# Binder mutants against Phloem protein 2

The target was Phloem protein 2 from rosids.

Target sequence: MGSLLLFQKYWVDKNSKNSFFLYARSLSILWGEDKRYWQWRRIQETSDEVIEVNELLDVCWLDVTGKFETASLSPGTLYELAFVVKIMKDSAYGWEAPVDVELTLPNGTKQEHKENMKEKPRGNWIEIPVGEFVTSPENIGEIKFSIYRHDGLWKRGLVVKGITIRPKY

Starting binder: MAEMFKKEAARIKREAKGVSPKKRAGIKEILGSMAQNIKSLKANAGDPAKVELYTERLDFNVGIFERILQ

Backbone model:
Amino acid sequence: MGSLLLFQKYWVDKNSKNSFFLYARSLSILWGEDKRYWQWRRIQETSDEVIEVNELLDVCWLDVTGKFETASLSPGTLYELAFVVKIMKDSAYGWEAPVDVELTLPNGTKQEHKENMKEKPRGNWIEIPVGEFVTSPENIGEIKFSIYRHDGLWKRGLVVKGITIRPKY
Amino acid sequence: MAEMFKKEAARIKREAKGVSPKKRAGIKEILGSMAQNIKSLKANAGDPAKVELYTERLDFNVGIFERILQ
């Protein structure tokens, strides 16, 4: 049979640094289990690996959050985080306003900015930058990251694959 | 159905008076969204697909309010 459902992926990069991808099932997606608002879909990642992605059907309150323990990361290394998403080509609506992205470091320090979703490519997986940090001792602990938009405008067609956590060179 | 959601919006307005400024801003967004969805629900009462759409949206609006209060 051979197909495995992945929740995360780990690898060592070309510079021997730990790297991670957290799939959508590892994230907290507000109302993400309610088929009125979100739809889980299976895709074949490799011949032996299946992942689930979550497609936004109709919400006004977008809220996707995750956590990660940085003790698993390589020390003394600059890391960058990016959500991996797709904006559906033919069915998407509601992306005229930007979304917010936020990274919270273990000491509570926040990095945040807005991402313009209106001009991003449709139909393909894209990266949404979230933040960066160095794995110095003060940054060992739990980080939190989110992509969100809390307003009254209805949105459709964002597909969440996950978030990459990798060294930045 | 519309009348039920009007009562929910009135309740939300009353309960919002005692919450923080940040929570009030979120609740204001939700109330605006509810008002539009209620209007649409009434205007489309003869279209089952649209009744379902706007009802599901109104359920979402109420659910978000409950989350804000936590």

All structures and changes in binding described here were predicted by computation, not measured.

## Helix 3 and the target's Asp58 loop

The first mutant, L53N in binder helix 3, was a far poorer predicted binder than the starting design, which remained the reference. Leu53 had only grazed the target's Asp58, yet with asparagine there the binder could not be placed reliably. So slight a contact did not explain so large a loss.

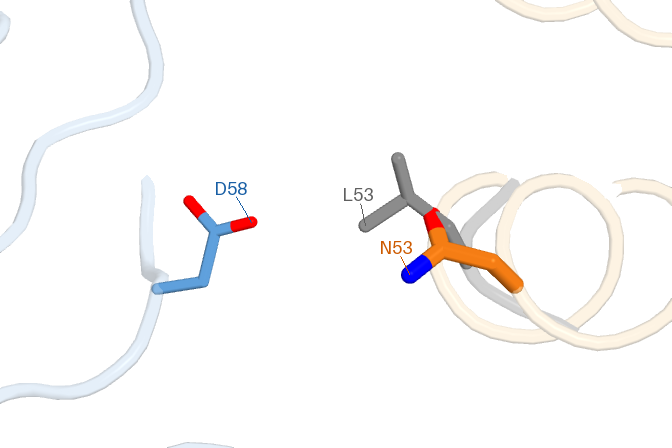
L53N near target Asp58, with the old side chain in gray, the new one in orange and the target in blue. Dashes in these pictures mark polar contacts in a single prediction; the text goes by what most predictions agree on, which may be fewer bonds.

Further along the helix, F60V greatly reduced predicted binding. Phe60 had nestled among the target's Trp31, Tyr37, Val59, Cys60, Trp61 and Trp154, with its backbone hydrogen-bonded to Tyr37. Valine gave no dependable model of the complex, suggesting that this version of the binder relied on the phenyl ring to fill that aromatic pocket.

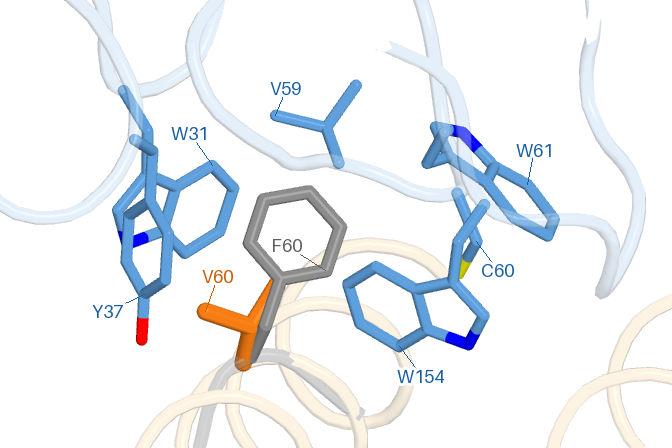
F60V laid onto the earlier design's pose, with target Trp31, Tyr37, Val59, Cys60, Trp61 and Trp154.

With R57Y, predicted affinity was much lower. The binder's Arg57 had formed a salt bridge with target Asp58 and rested against target Trp154. Tyrosine offers a ring but no positive charge, so losing the salt bridge may be why the mutant had no well-defined binding position.

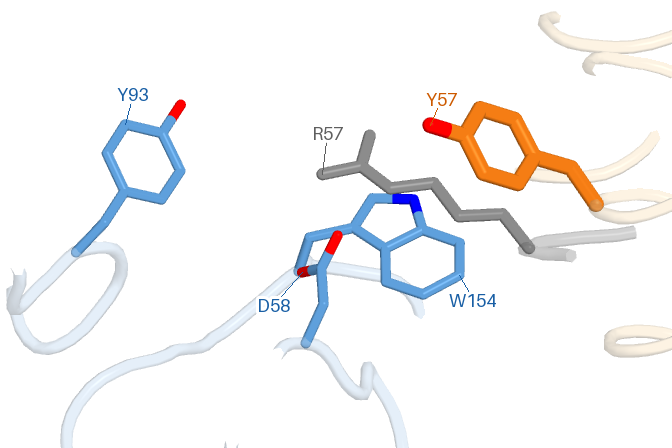
R57Y with target Asp58, Tyr93 and Trp154.

## Facing the target from Leu30 to Tyr37

R67M, near the end of helix 3, gave a better predicted binder and became the reference. Arg67 had lain against the target's Leu30 and Trp31 without a salt bridge, and Met67 kept the Leu30 contact. An uncharged, flexible side chain probably suited this nonpolar patch better than a charge with no partner on the target.

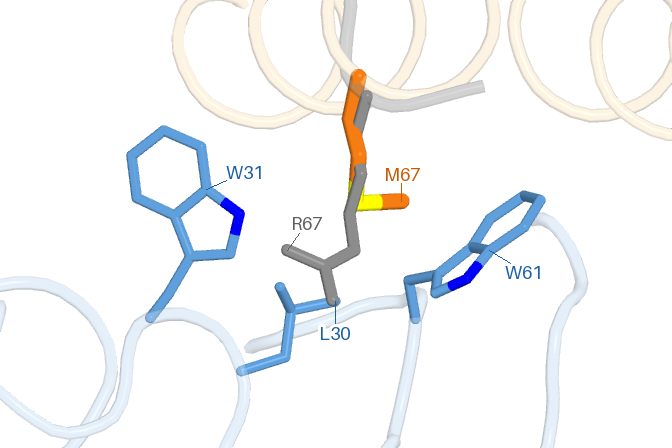
R67M with target Leu30, Trp31 and Trp61.

Adding E56N improved predicted binding, and this swap was carried forward too. Like the glutamate before it, the binder's Asn56 touched target Arg36 and made a backbone hydrogen bond to target Tyr37. The unchanged contacts left the gain unexplained, although the glutamate had no salt bridge with Arg36 to lose.

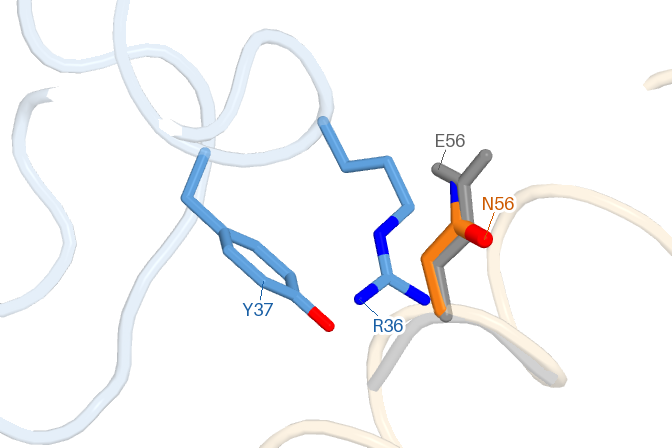
E56N beside target Arg36 and Tyr37.

## The aromatic pocket and the target's Trp61

On the reference now carrying Met67 and Asn56, F60W sharply lowered predicted affinity. The binder's Trp60 retained the backbone hydrogen bond and most of the pocket contacts, but lost target Cys60. The larger indole ring may have been unable to settle where the phenyl ring had sat.

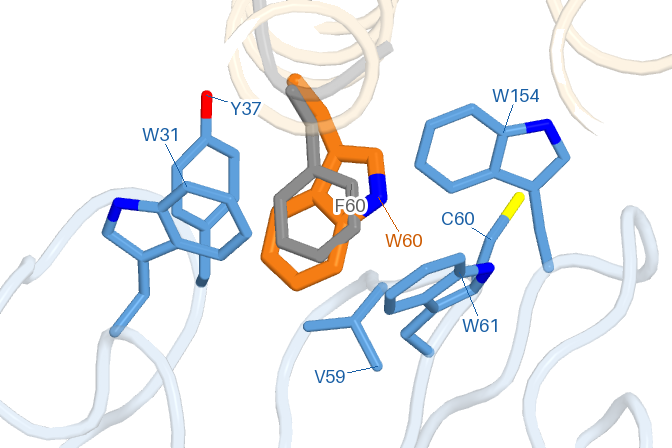
F60W among target Trp31, Tyr37, Val59, Cys60, Trp61 and Trp154.

The I64Y mutant, altered one helical turn further on, was a much poorer predicted binder. Both isoleucine and tyrosine leaned on the target's Trp61, so the contacts alone gave no reason. One possibility is that a bulky, rigid ring held the helix away from its best fit.

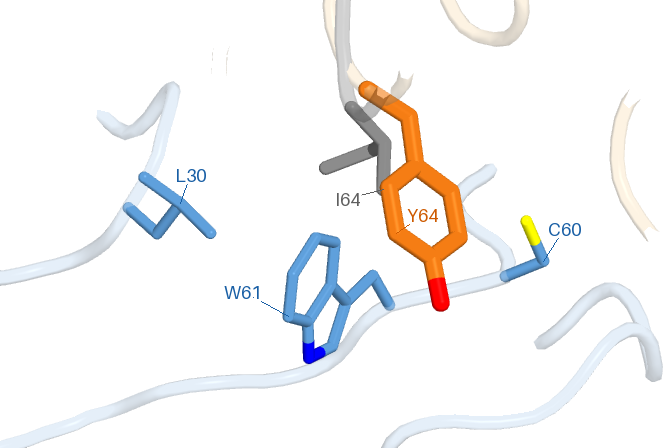
I64Y with target Leu30, Cys60 and Trp61.

F60V, tried again on this newer reference, left predicted binding about unchanged and was not kept. Val60 reached the target's Trp31, Tyr37 and Trp154 but lost the other pocket contacts and the backbone hydrogen bond. Meanwhile, binder Asn56 gained contact with target Tyr37, and binder Met67 with target Trp31. These may have compensated for the missing ring, which would explain why the same swap had cost so much more in the starting design.

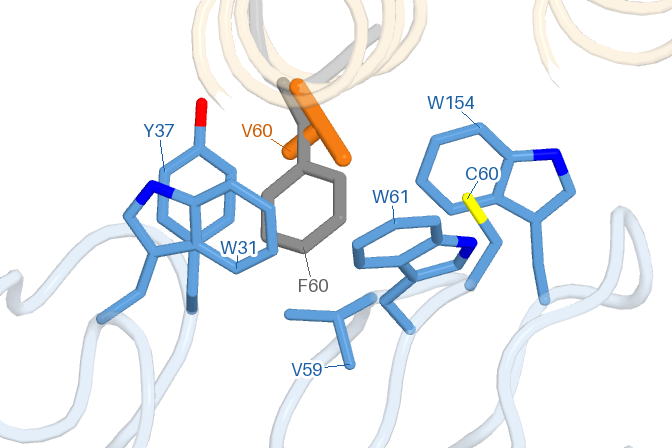
F60V among target Trp31, Tyr37, Val59, Cys60, Trp61 and Trp154.

Predicted affinity stayed about level with I64L, and the reference kept its isoleucine. Leu64 preserved the contact with target Trp61 and added one with target Trp31. An aliphatic side chain of the same size seemed to serve equally well, and the extra contact brought no evident benefit.

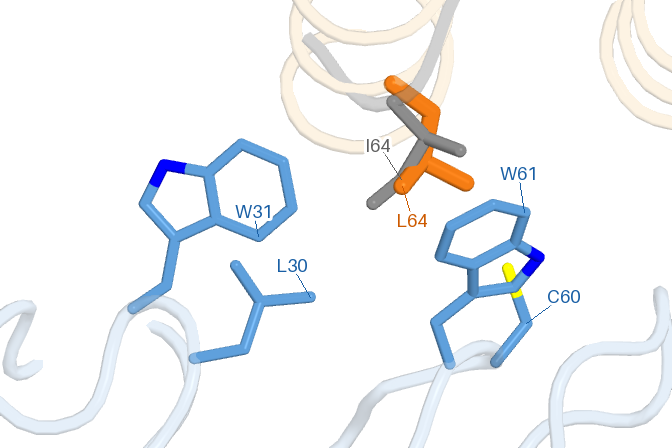
I64L with target Leu30, Trp31, Cys60 and Trp61.

## The margins of the interface

In binder helix 2, A25K made no appreciable difference to predicted binding and was set aside. Neither alanine nor lysine made lasting contact with the target, so the added length and charge presumably had nothing there to act on.

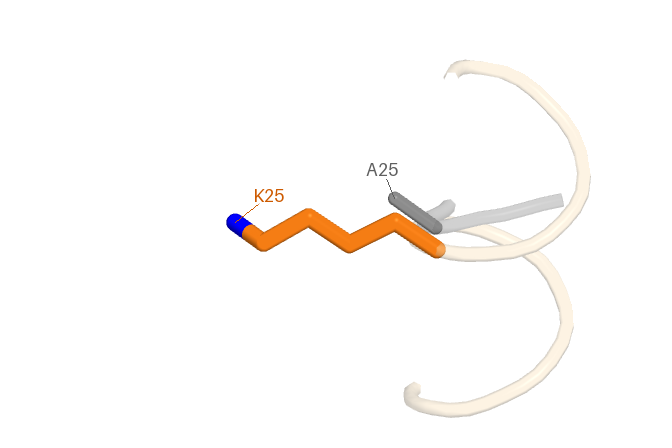
A25K, with no target residue close enough to be drawn.

Predicted affinity was higher with F65A in helix 3, and this mutant became the reference. Neither Phe65 nor Ala65 consistently touched the target, but contacts shifted elsewhere. The binder's Ile30 and Ser33 regained their starting contacts with target Trp61 and Gly152, respectively, while binder Met67 lost one it had acquired with Trp61. Removing the large ring may have let helix 2 settle closer to the target, an indirect effect from outside the interface.

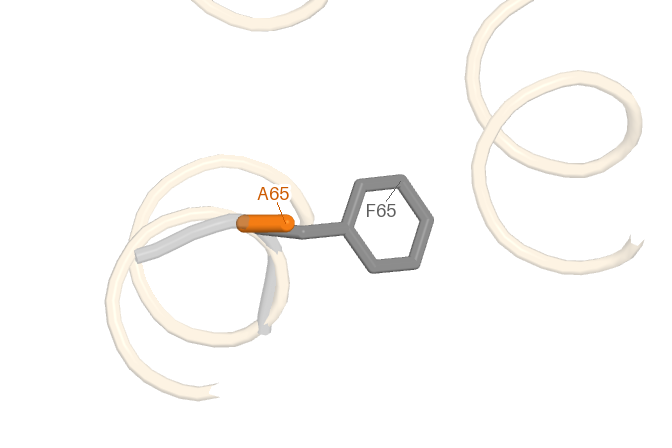
F65A, with no target residue near enough to be shown.

## Where helices 2 and 3 meet the target

Repeated with Ala65 in place, F60W again produced a far poorer predicted binder. Trp60 missed target Cys60 as before, and helix 2 also suffered: binder Ile30 lost target Trp61, while binder Ser33 lost both its contact with target Gly152 and its hydrogen bond to target Trp154. This pattern suggested that an oversized ring was pushing the neighbouring helix off the surface.

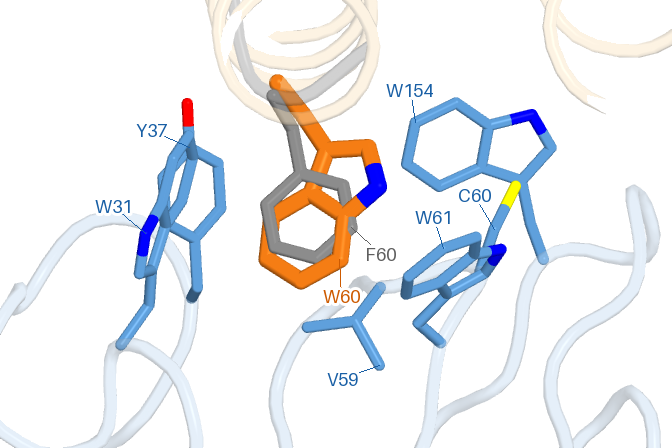
F60W surrounded by target Trp31, Tyr37, Val59, Cys60, Trp61 and Trp154.

The helix 2 swap E29I left predicted binding essentially the same and was not carried forward. Ile29 still touched target Asp151 but could not reproduce the glutamate's hydrogen bond to the backbone of target Gly152. Binder Ser33 also lost contact with Gly152, and binder Arg57 lost a hydrogen bond to target Tyr93. Either these interactions contributed little, or the isoleucine made up for them in a way the contacts did not reveal.

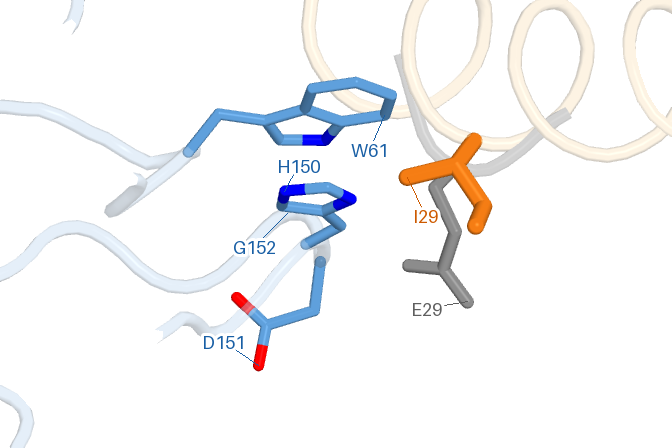
E29I with target Trp61, His150, Asp151 and Gly152.

Predicted binding was reduced by F60Q. Gln60 kept the backbone hydrogen bond to target Tyr37 and formed new hydrogen bonds to the backbone of target Asp58 and Cys60, but gave up the ring's close fit against Cys60 and Trp61. Target Trp61 also gained binder Met67 as a neighbour and lost binder Ile30. The new bonds apparently did not repay the cost of burying a polar amide in a largely nonpolar pocket.

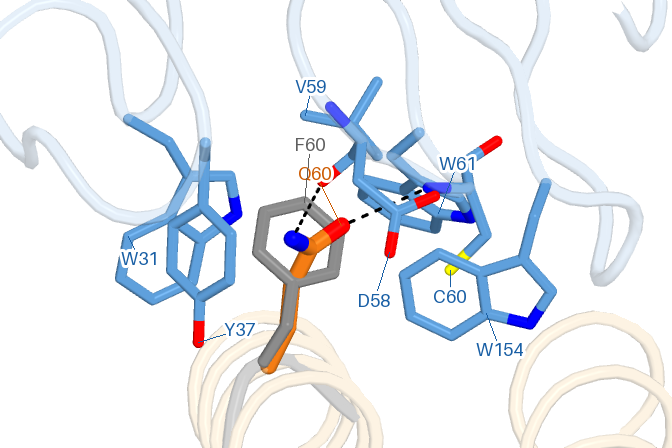
F60Q with target Trp31, Tyr37, Asp58, Val59, Cys60, Trp61 and Trp154.

I64W gave a much lower predicted affinity. Trp64 still met target Trp61, but binder Ile30 lost that residue, and binder Ser33 parted from target Gly152 and Trp154. Together with the tyrosine and leucine mutants, this suggested that position 64 had room for a medium aliphatic side chain but not for a large aromatic one.

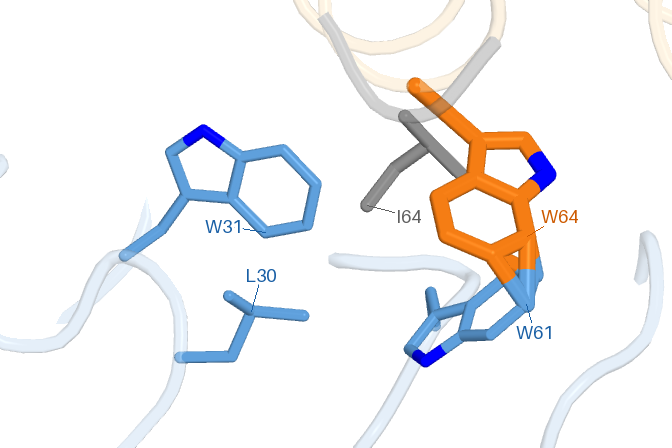
I64W with target Leu30, Trp31 and Trp61.

R57V made the design a far poorer predicted binder. In the reference, Arg57 lay against the target's Asp58 and Trp154, forming a salt bridge with the former and a hydrogen bond to target Tyr93. With valine, no trustworthy arrangement of the complex emerged. As with tyrosine at this position, the likely cause was the loss of a long, positively charged side chain.

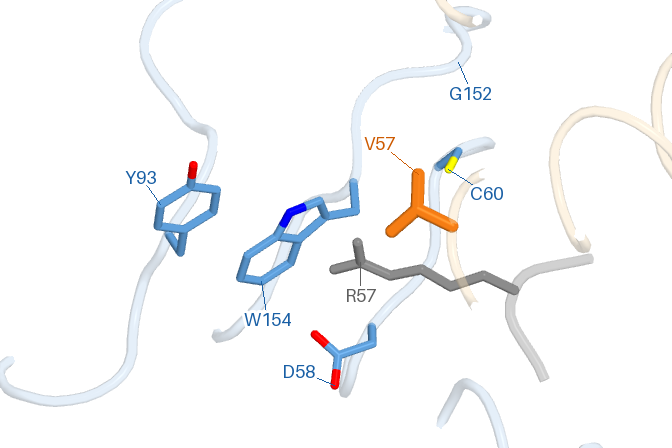
R57V with target Asp58, Cys60, Tyr93, Gly152 and Trp154.

## The whole interface

The best design overall combined R67M, E56N and F65A. It was a far better predicted binder than the start, and its interface was modelled with confidence.

Final binder: MAEMFKKEAARIKREAKGVSPKKRAGIKEILGSMAQNIKSLKANAGDPAKVELYTNRLDFNVGIAEMILQ

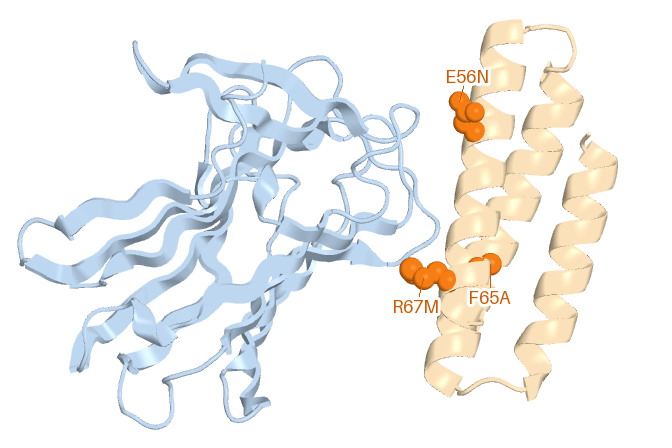
The whole final complex, with the target in pale blue, the binder in pale orange and the side chains that differ from the start as orange spheres.

The predictions favored a binder that covered the target's aromatic residues with nonpolar side chains of fitting size. Phenylalanine at binder position 60 filled the central pocket, where valine was tolerated only after Asn56 and Met67 were in place. Isoleucine or leucine suited position 64, joining binder Ile30 and Ile68 around target Trp61, and methionine was preferred to arginine at position 67, beside target Leu30.

Around that core, the predictions favored arginine at binder position 57 to pair with target Asp58, asparagine over glutamate at 56, and alanine over phenylalanine at 65, off the contact surface. The final model also held a salt bridge from binder Asp59 to target Arg36 and a hydrogen bond from binder Ser33 to target Trp154, though neither position was varied. The swaps to avoid, by these predictions, were tryptophan or glutamine at 60, large aromatic rings at 64, asparagine in place of Leu53, and uncharged replacements such as tyrosine or valine for Arg57.